# Substitutions in a minibinder for a YCII-related protein

The target is a YCII-related domain-containing protein from Dawidia.

Target sequence: MKTIIRTATLWGVICLAHFSLLAQKTSPSSTTKQTNTMKEYVLIMRINPAPLAPDDLTDVRAKWKKVVDDWTAREIFVISNQIVQEGVVVSGREGTARPGSIASDGLRIVSTINIRAVSLEEAATLAKVVPLLEYGGTVEIREKLN

Starting minibinder: SLTPGEREVEDLYARLIHYLAFQPDISDELFAELAAEIQEFRERILASGEDDPEEIRARFRALRERIQAEIRRAREEAARQ

Structure prediction before any mutation:
């Protein structure tokens, strides 16, 4: 019995070798599906550099608080990184440093947000509620490798 | 049209106000207080006639650092509650 269990700790069950005391409880390799494995995605928030009117600031803030509260309650929210827009671009073989940032279509990065989702498609669906989209901003989504 | 200094002021103002608006965990009272502080600062720089972009950037950097410190203190205070 233990020899078979030890053999079953082969390659695919090496991680499970530590728990092989109760052979009856281990289902033999019928591990069909990881259909709900959560991944982490980075949302790169870019906004139009033009100032928002006061009423638009109030609207953006209120909507953003609701989104973050909802994502937190649903365990979607991981972390946000608020970044300053003064920066340096280092480029070229010599590593030349120049003040500024790289804009995308005239939009500037204002933050990154990490979220949990099962797929890029779900992350994109979640991102649709981000308020900056109403003001000409964009959300770029990239899977975080662990 | 805006002078170079005025353009710098408007750009830095927009960046700082956007930074503040995207802070998800500050109170409405703190947001209103900080937004008013940023607006008053902008008005004072414009009224001063300062047109040197390096001086304008230095003043806005100092303001941003003060704003960040106030937000950090508020977060630490909330964490102790």
């Amino acid at each position: 019995m233990k020899t078979i269990i030890r053999t079953a700790t082969l390659w695919g069950v090496i991680c499970l070798a530590h728990f092989s005391l109760l052979a009856q409880k281990t289902s033999p390799s019928s591990t069909t599906k990881q259909t709900n494995t959560m991944k982490e995605y980075v949302l790169i928030m870019r906004i139009n550099p033009a100032p928002l009117a006061p009423d638009d600031l109030t609207d953006v803030r209120a909507k953003w608080k609701k989104v973050v509260d909802d994502w937190t309650a649903r365990e979607i929210f991981v972390i946000s990184n608020q970044i300053v827009q003064e920066g340096v671009v280092v480029s070229g073989r010599e590593g030349t440093a120049r003040p500024g940032s790289i804009a995308s279509d005239g939009l500037r990065i204002v933050s990154t947000i990490n979220i949990r989702a099962v797929s890029l498609e779900e992350a994109a669906t979640l991102a649709k509620v981000v308020p900056l989209l109403e003001y000409g901003g964009t959300v770029e989504i990239r899977e975080k490798l662990n | 049209s805006l002078t170079p200094g005025e353009r710098e002021v408007e750009d830095l103002y927009a960046r700082l106000i956007h930074y503040l608006a995207f802070q998800p965990d500050i109170s409405d009272e703190l947001f209103a207080e900080l937004a008013a502080e940023i607006q008053e600062f902008r008005e004072r720089i414009l009224a001063s006639g300062e047109d040197d972009p390096e001086e304008i950037r230095a003043r806005f950097r100092a303001l941003r650092e003060r704003i960040q410190a106030e937000i950090r203190r508020a977060r630490e205070e909330a964490a102790r509650q």

All structures and outcomes here are computed predictions, not measurements.

Step 1. Under arginine in place of Ala21 and serine in place of Asp28, the binder's predicted affinity moves downward. In the parent sequence, the best design so far, Ala21 rests against target Leu57 and Asp28 forms a salt bridge with target Arg61. The variant cannot be placed reliably on the target, so crowding and the loss of that charge pair are only possible causes.

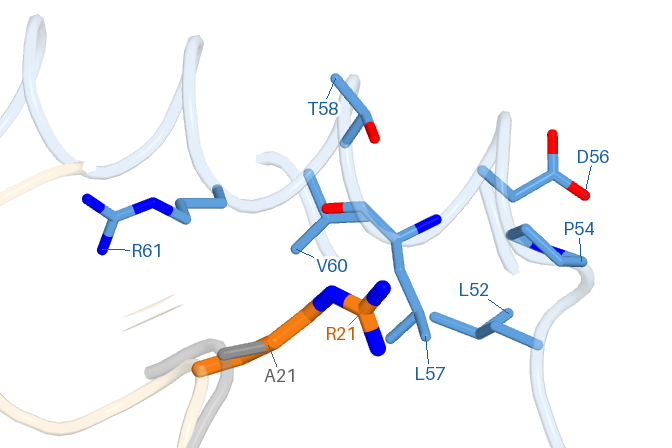
Arginine (orange) in place of Ala21 (gray), overlaid on the parent's pose near target Leu57, Val60 and Arg61 (blue). The close-ups each come from a single predicted structure, whose polar contacts are dashed; the text goes by what most predictions agree on, which may be fewer bonds.

Step 2. What valine in place of Ile45 produces is essentially unaltered predicted binding. Neither side chain, in the binder's second helix, keeps a steady hold on the target. The pose shifts and binder Phe22 leaves target Ile47, at no evident cost. The parent sequence stays.

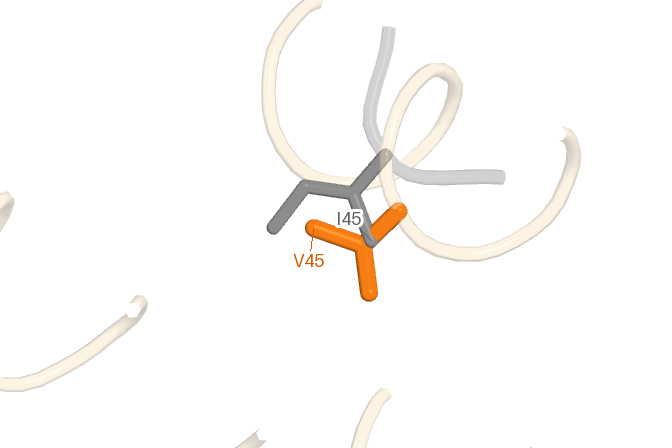
Valine in place of Ile45, with no target residue near enough to draw.

Step 3. Here's what lysine in place of Arg15 does to this binder: it lowers predicted affinity. Arg15, in the first helix, hydrogen-bonds to the backbone of target Gln85 and lies against target Arg108, another positive charge. Lysine may keep the repulsion while making the hydrogen bond less well, though there is no dependable pose to check.

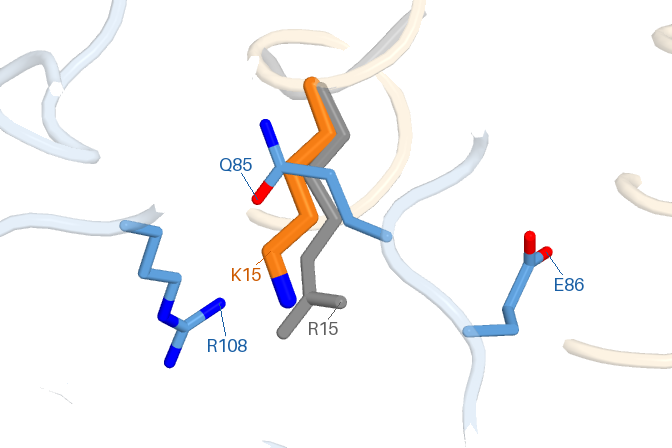
Lysine in place of Arg15, overlaid on the parent's pose near target Gln85, Glu86 and Arg108.

Step 4. With arginine in place of Tyr13, leucine in place of Ala21 and lysine in place of Arg64, the binder is expected to bind less readily. The original residues touch target Pro51, Leu57 and Val84, respectively, and Arg64 also pairs with target Glu86. The variant's placement is uncertain, and no single substitution can take the blame.

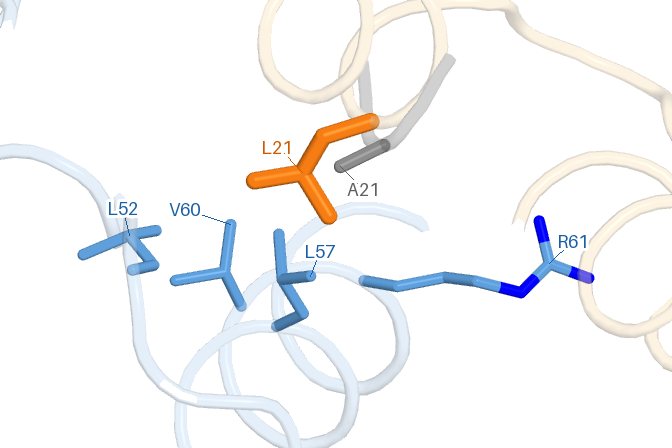
Leucine in place of Ala21, overlaid on the parent's pose near target Leu52, Leu57 and Arg61.

Step 5. In the variant with glutamine in place of Asp11 and threonine in place of Ile26, the modelled interaction is preserved. Position 11 loses its salt bridge to target Arg108, perhaps offset as binder His18 gains contacts along target Ala50 to Leu52. Position 26 still hydrogen-bonds to target Arg61 through its backbone, which needs no particular side chain. Neither substitution is kept.

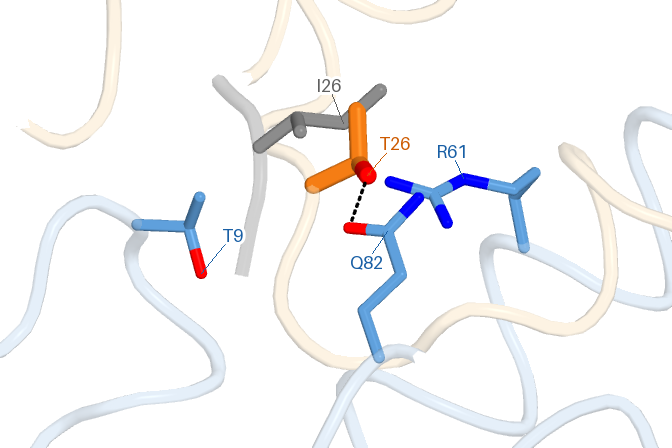
Threonine in place of Ile26 near target Arg61, with the parent overlaid on the new pose.

Step 6. Under aspartate in place of Glu10 and serine in place of Leu12, predicted affinity hardly moves. Asp10 picks up target Pro51, while position 12 gives up a glancing contact with target Glu86. Binder Phe22 trades target Ile47 for Gln82 as the pose shifts. The parent sequence is retained.

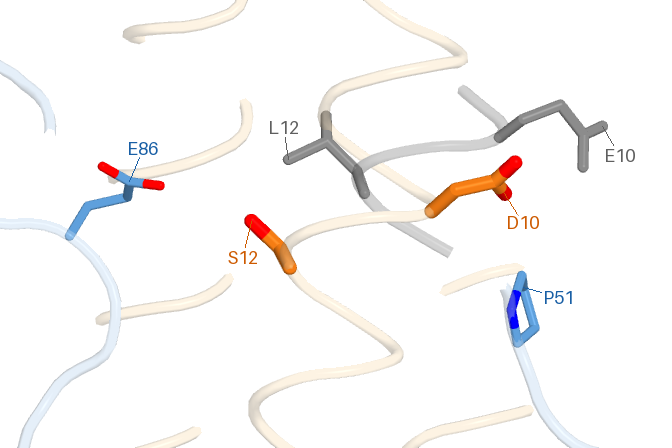
Aspartate in place of Glu10 and serine in place of Leu12, with target Pro51 and Glu86.

Step 7. What alanine in place of Leu12, methionine in place of Ala14 and isoleucine in place of Gln23 produce is weaker predicted binding. Ala14 sits against target Pro51, where methionine may not fit, and isoleucine's side chain cannot reproduce Gln23's hydrogen bond to target Gln82. With no trustworthy pose, both explanations remain guesses.

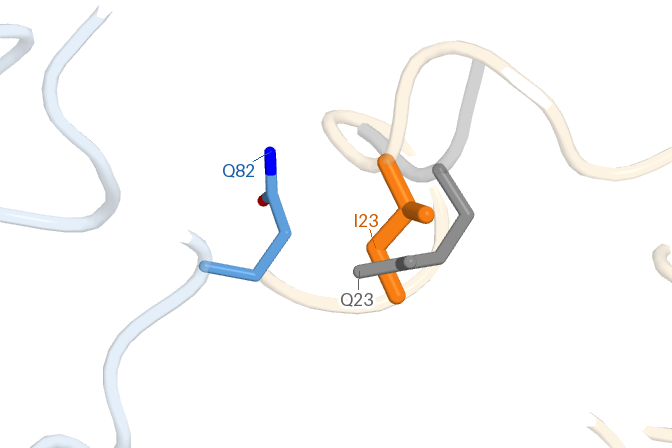
Isoleucine in place of Gln23, overlaid on the parent's pose beside target Gln82.

Step 8. Here's what threonine in place of Asp11 and alanine in place of Phe22 do: they lower computed affinity. The Phe22 ring nestles among target Ile47, Val60, Trp64 and Leu132, a hydrophobic patch that alanine is probably too small to cover. The charge that pairs with target Arg108 also goes, and no clear binding arrangement emerges.

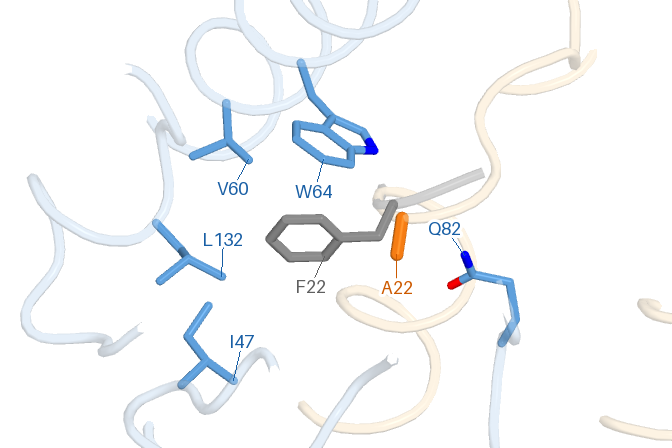
Alanine in place of Phe22, overlaid on the parent's pose among target Ile47, Val60, Trp64 and Leu132.

Step 9. Given serine in place of Phe22 and tyrosine in place of Asp28, the binder is predicted to bind less readily. Its position is again unresolved. Small, polar serine seems a poor match for the patch around target Trp64, and tyrosine cannot form a salt bridge with target Arg61. Either could matter.

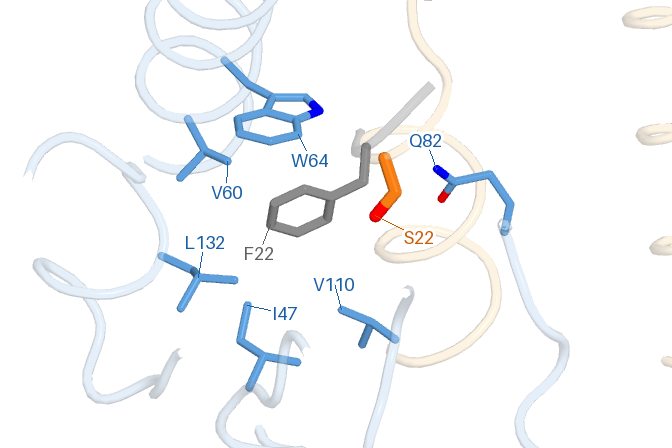
Serine in place of Phe22, overlaid on the parent's pose near target Ile47, Val60 and Trp64.

Step 10. In the variant with glutamate in place of Ala14, lysine in place of Pro24 and valine in place of Phe31, the modelled interaction is weakened. In the parent sequence, Ala14 meets target Pro51, Pro24 meets target Trp64 and Val68, and Phe31 lies along target Arg61. Putting charges against nonpolar surfaces may be costly, but the new pose is too uncertain to say.

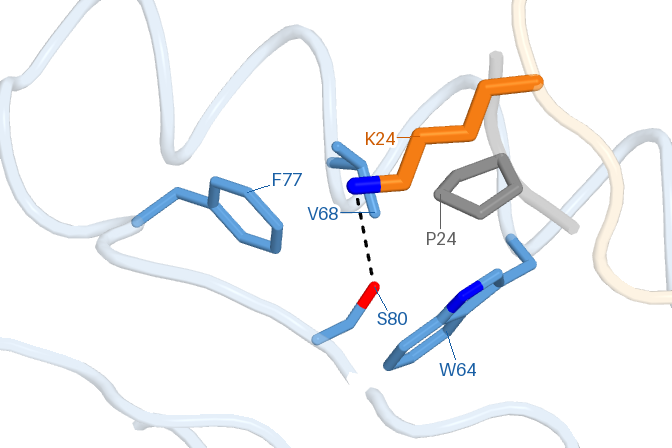
Lysine in place of Pro24, with target Trp64, Val68, Phe77 and Ser80.

Step 11. Under isoleucine in place of Glu10, tyrosine in place of Asp28 and isoleucine in place of Gln68, predicted affinity moves downward. No convincing pose results. Glu10 and Gln68 have little contact with the target, so suspicion falls on losing Asp28's salt bridge to target Arg61, although that substitution is not tested alone.

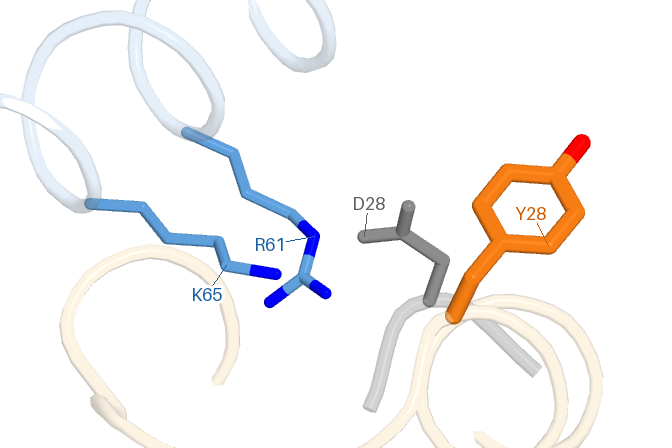
Tyrosine in place of Asp28, overlaid on the parent's pose near target Arg61 and Lys65.

Step 12. What glutamine in place of Arg15 produces is much tighter predicted binding. The binder adopts a different pose, in which Gln15 keeps the hydrogen bond to the backbone of target Gln85 and touches target Val110 instead of Arg108. Neutral glutamine plausibly relieves a repulsion that both arginine and lysine would feel beside target Arg108. This variant becomes the parent sequence.

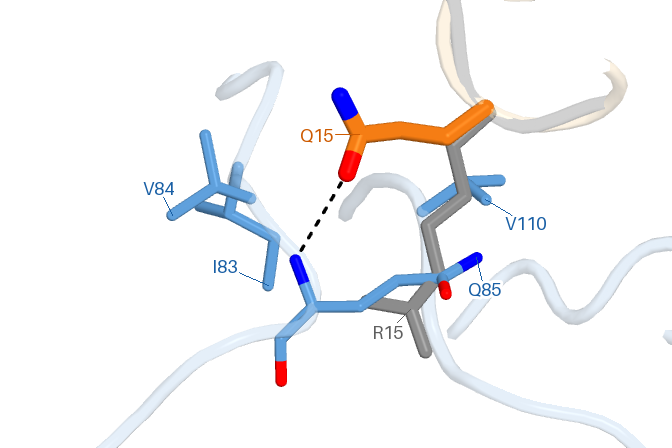
Glutamine in place of Arg15 near target Val84, Gln85 and Val110, with the parent overlaid on the new pose.

Step 13. Here's what glutamate in place of Asp11, threonine in place of Ile17 and methionine in place of Phe22 do: they raise predicted affinity greatly. Glu11 retains the salt bridge to target Arg108, and Thr17 stays against target Leu57. Flexible, hydrophobic Met22 holds target Trp64 and Gln82 but releases target Val68, Ser80 and Ile113. As the pose shifts, binder Ala21 reaches target Leu57 and binder Pro24 reaches target Lys65. This step alone cannot divide the credit, and all three substitutions carry forward.

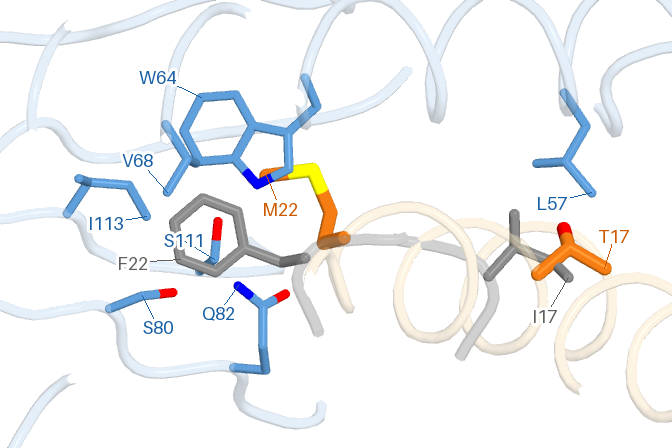
Methionine in place of Phe22 and threonine in place of Ile17, with target Leu57, Trp64 and Gln82.

Step 14. With alanine in place of Met22, asparagine in place of Arg57 and proline in place of Arg64, the binder is expected to bind far less readily. Ala22 no longer reaches target Trp64. Asn57 hydrogen-bonds to target Glu86, but Pro64 loses both the salt bridge to that residue and the contact with target Val84. Proline could also distort the binder's third helix, so several causes are plausible.

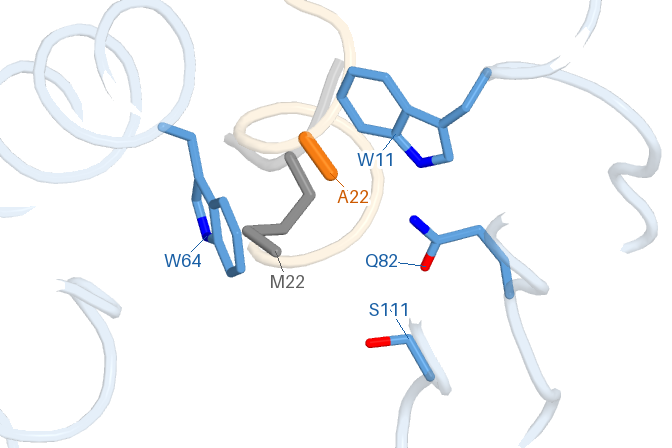
Alanine in place of Met22, with target Trp64, Gln82 and Ser111.

Step 15. In the variant with isoleucine in place of Thr17, the modelled interaction is sharply weakened. This reversal isolates one part of step 13 and shows that threonine matters here. Both side chains touch target Leu57, but with isoleucine, binder Ala21 loses that residue and binder Asp28 loses its salt bridge to target Lys65, despite gains elsewhere. The smaller threonine may let its neighbours settle closer.

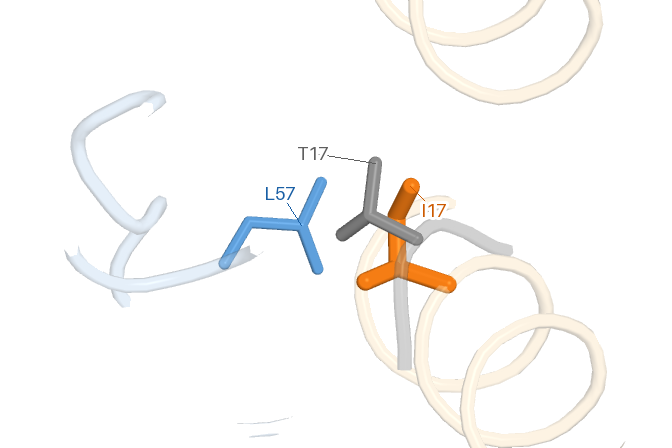
Isoleucine in place of Thr17, beside target Leu57.

Step 16. Under tyrosine in place of His18 and serine in place of Pro24, predicted affinity moves upward. Tyr18 keeps target Ile47 and exchanges target Val110 for Leu52, while Ser24, in the binder's loop, keeps target Lys65 and drops Val68. The larger ring may suit its hydrophobic neighbours, but serine could contribute too. Both join the parent sequence.

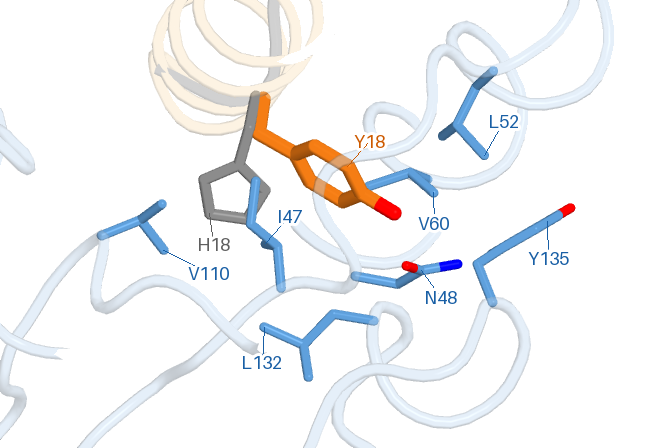
Tyrosine in place of His18, with target Ile47, Leu52 and Val110.

Step 17. What glutamine in place of Arg64 produces is about the same predicted binding. In the current parent sequence, Arg64 only leans on target Val84, and glutamine just grazes it. That contact appears to add little, and the substitution is not kept.

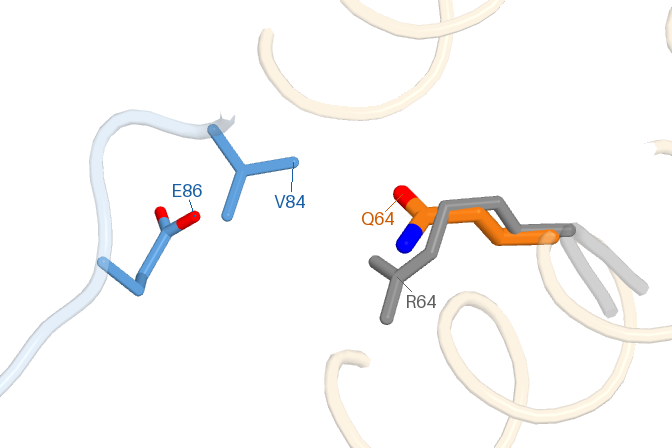
Glutamine in place of Arg64, with target Val84 and Glu86.

Step 18. Here's what glutamine in place of Glu10, phenylalanine in place of Ile26 and glutamine in place of Arg42 do: they lower computed affinity. Gln10 adds a hydrogen bond to the backbone of target Pro49, and Phe26 keeps its backbone bond to target Arg61. However, position 42 loses target Pro51, and binder Ala14 loses target Ala50. These mixed changes do not clearly explain the decline.

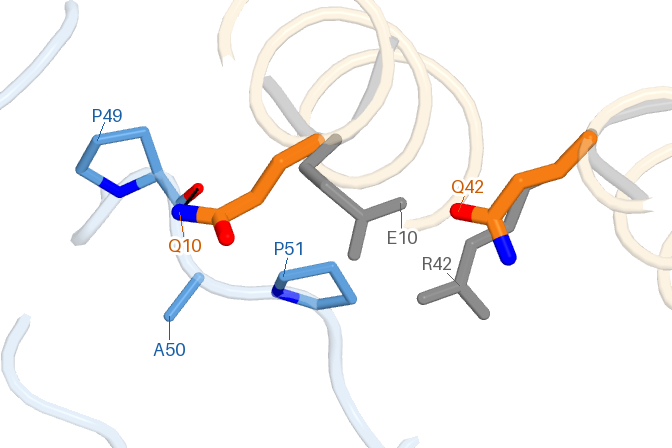
Glutamine in place of both Glu10 and Arg42, with target Pro49, Ala50 and Pro51.

Step 19. With glycine in place of Leu12, the binder is predicted to bind less readily. Leu12 merely brushes target Glu86, yet the pose shifts and binder Tyr18 moves from target Leu52 to Val110, Ser111 and Leu132. Since serine is tolerated here in step 6, the likelier cause is glycine's tendency to loosen a helix.

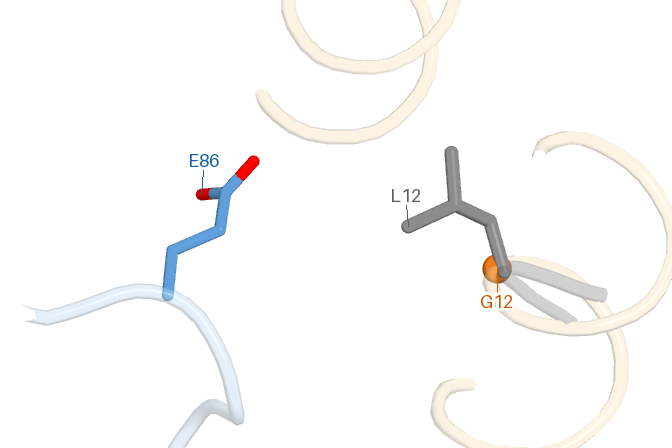
Glycine in place of Leu12, beside target Glu86.

The best design overall comes from step 16 and is predicted to bind far better than the start, with a confidently modelled interface. It carries Glu11, Gln15, Thr17, Tyr18, Met22 and Ser24.

Final sequence: SLTPGEREVEELYAQLTYYLAMQSDISDELFAELAAEIQEFRERILASGEDDPEEIRARFRALRERIQAEIRRAREEAARQ

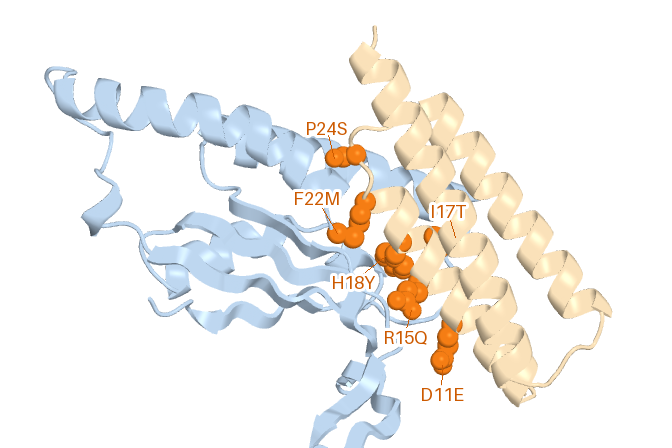
The final complex, with the target pale blue, the binder pale orange and the substituted side chains as orange spheres.

The predictions favor a binder whose first helix carries most of the interface. The clearest preferences, each isolated by a single substitution, are neutral glutamine over a positive charge at position 15 and threonine over isoleucine at 17. Gln15 has no steady contact in the final model, so its value may lie in the charge it removes.

Less directly, the predictions favor an acid at binder position 11 for target Arg108, small residues at 14 and 21 against target Pro51 and Leu57, an aromatic ring at 18 for target Ile47 and Leu52, and a sizeable hydrophobic side chain at 22 for target Trp64. Beyond that helix, the binder's loop backbone and Phe31 hold target Arg61, while binder Asp28 pairs with target Arg61 and Lys65. The predictions argue against glycine at 12 and, from combined substitutions only, against shrinking position 22 to alanine or serine, removing the acid at 28 or putting proline at 64.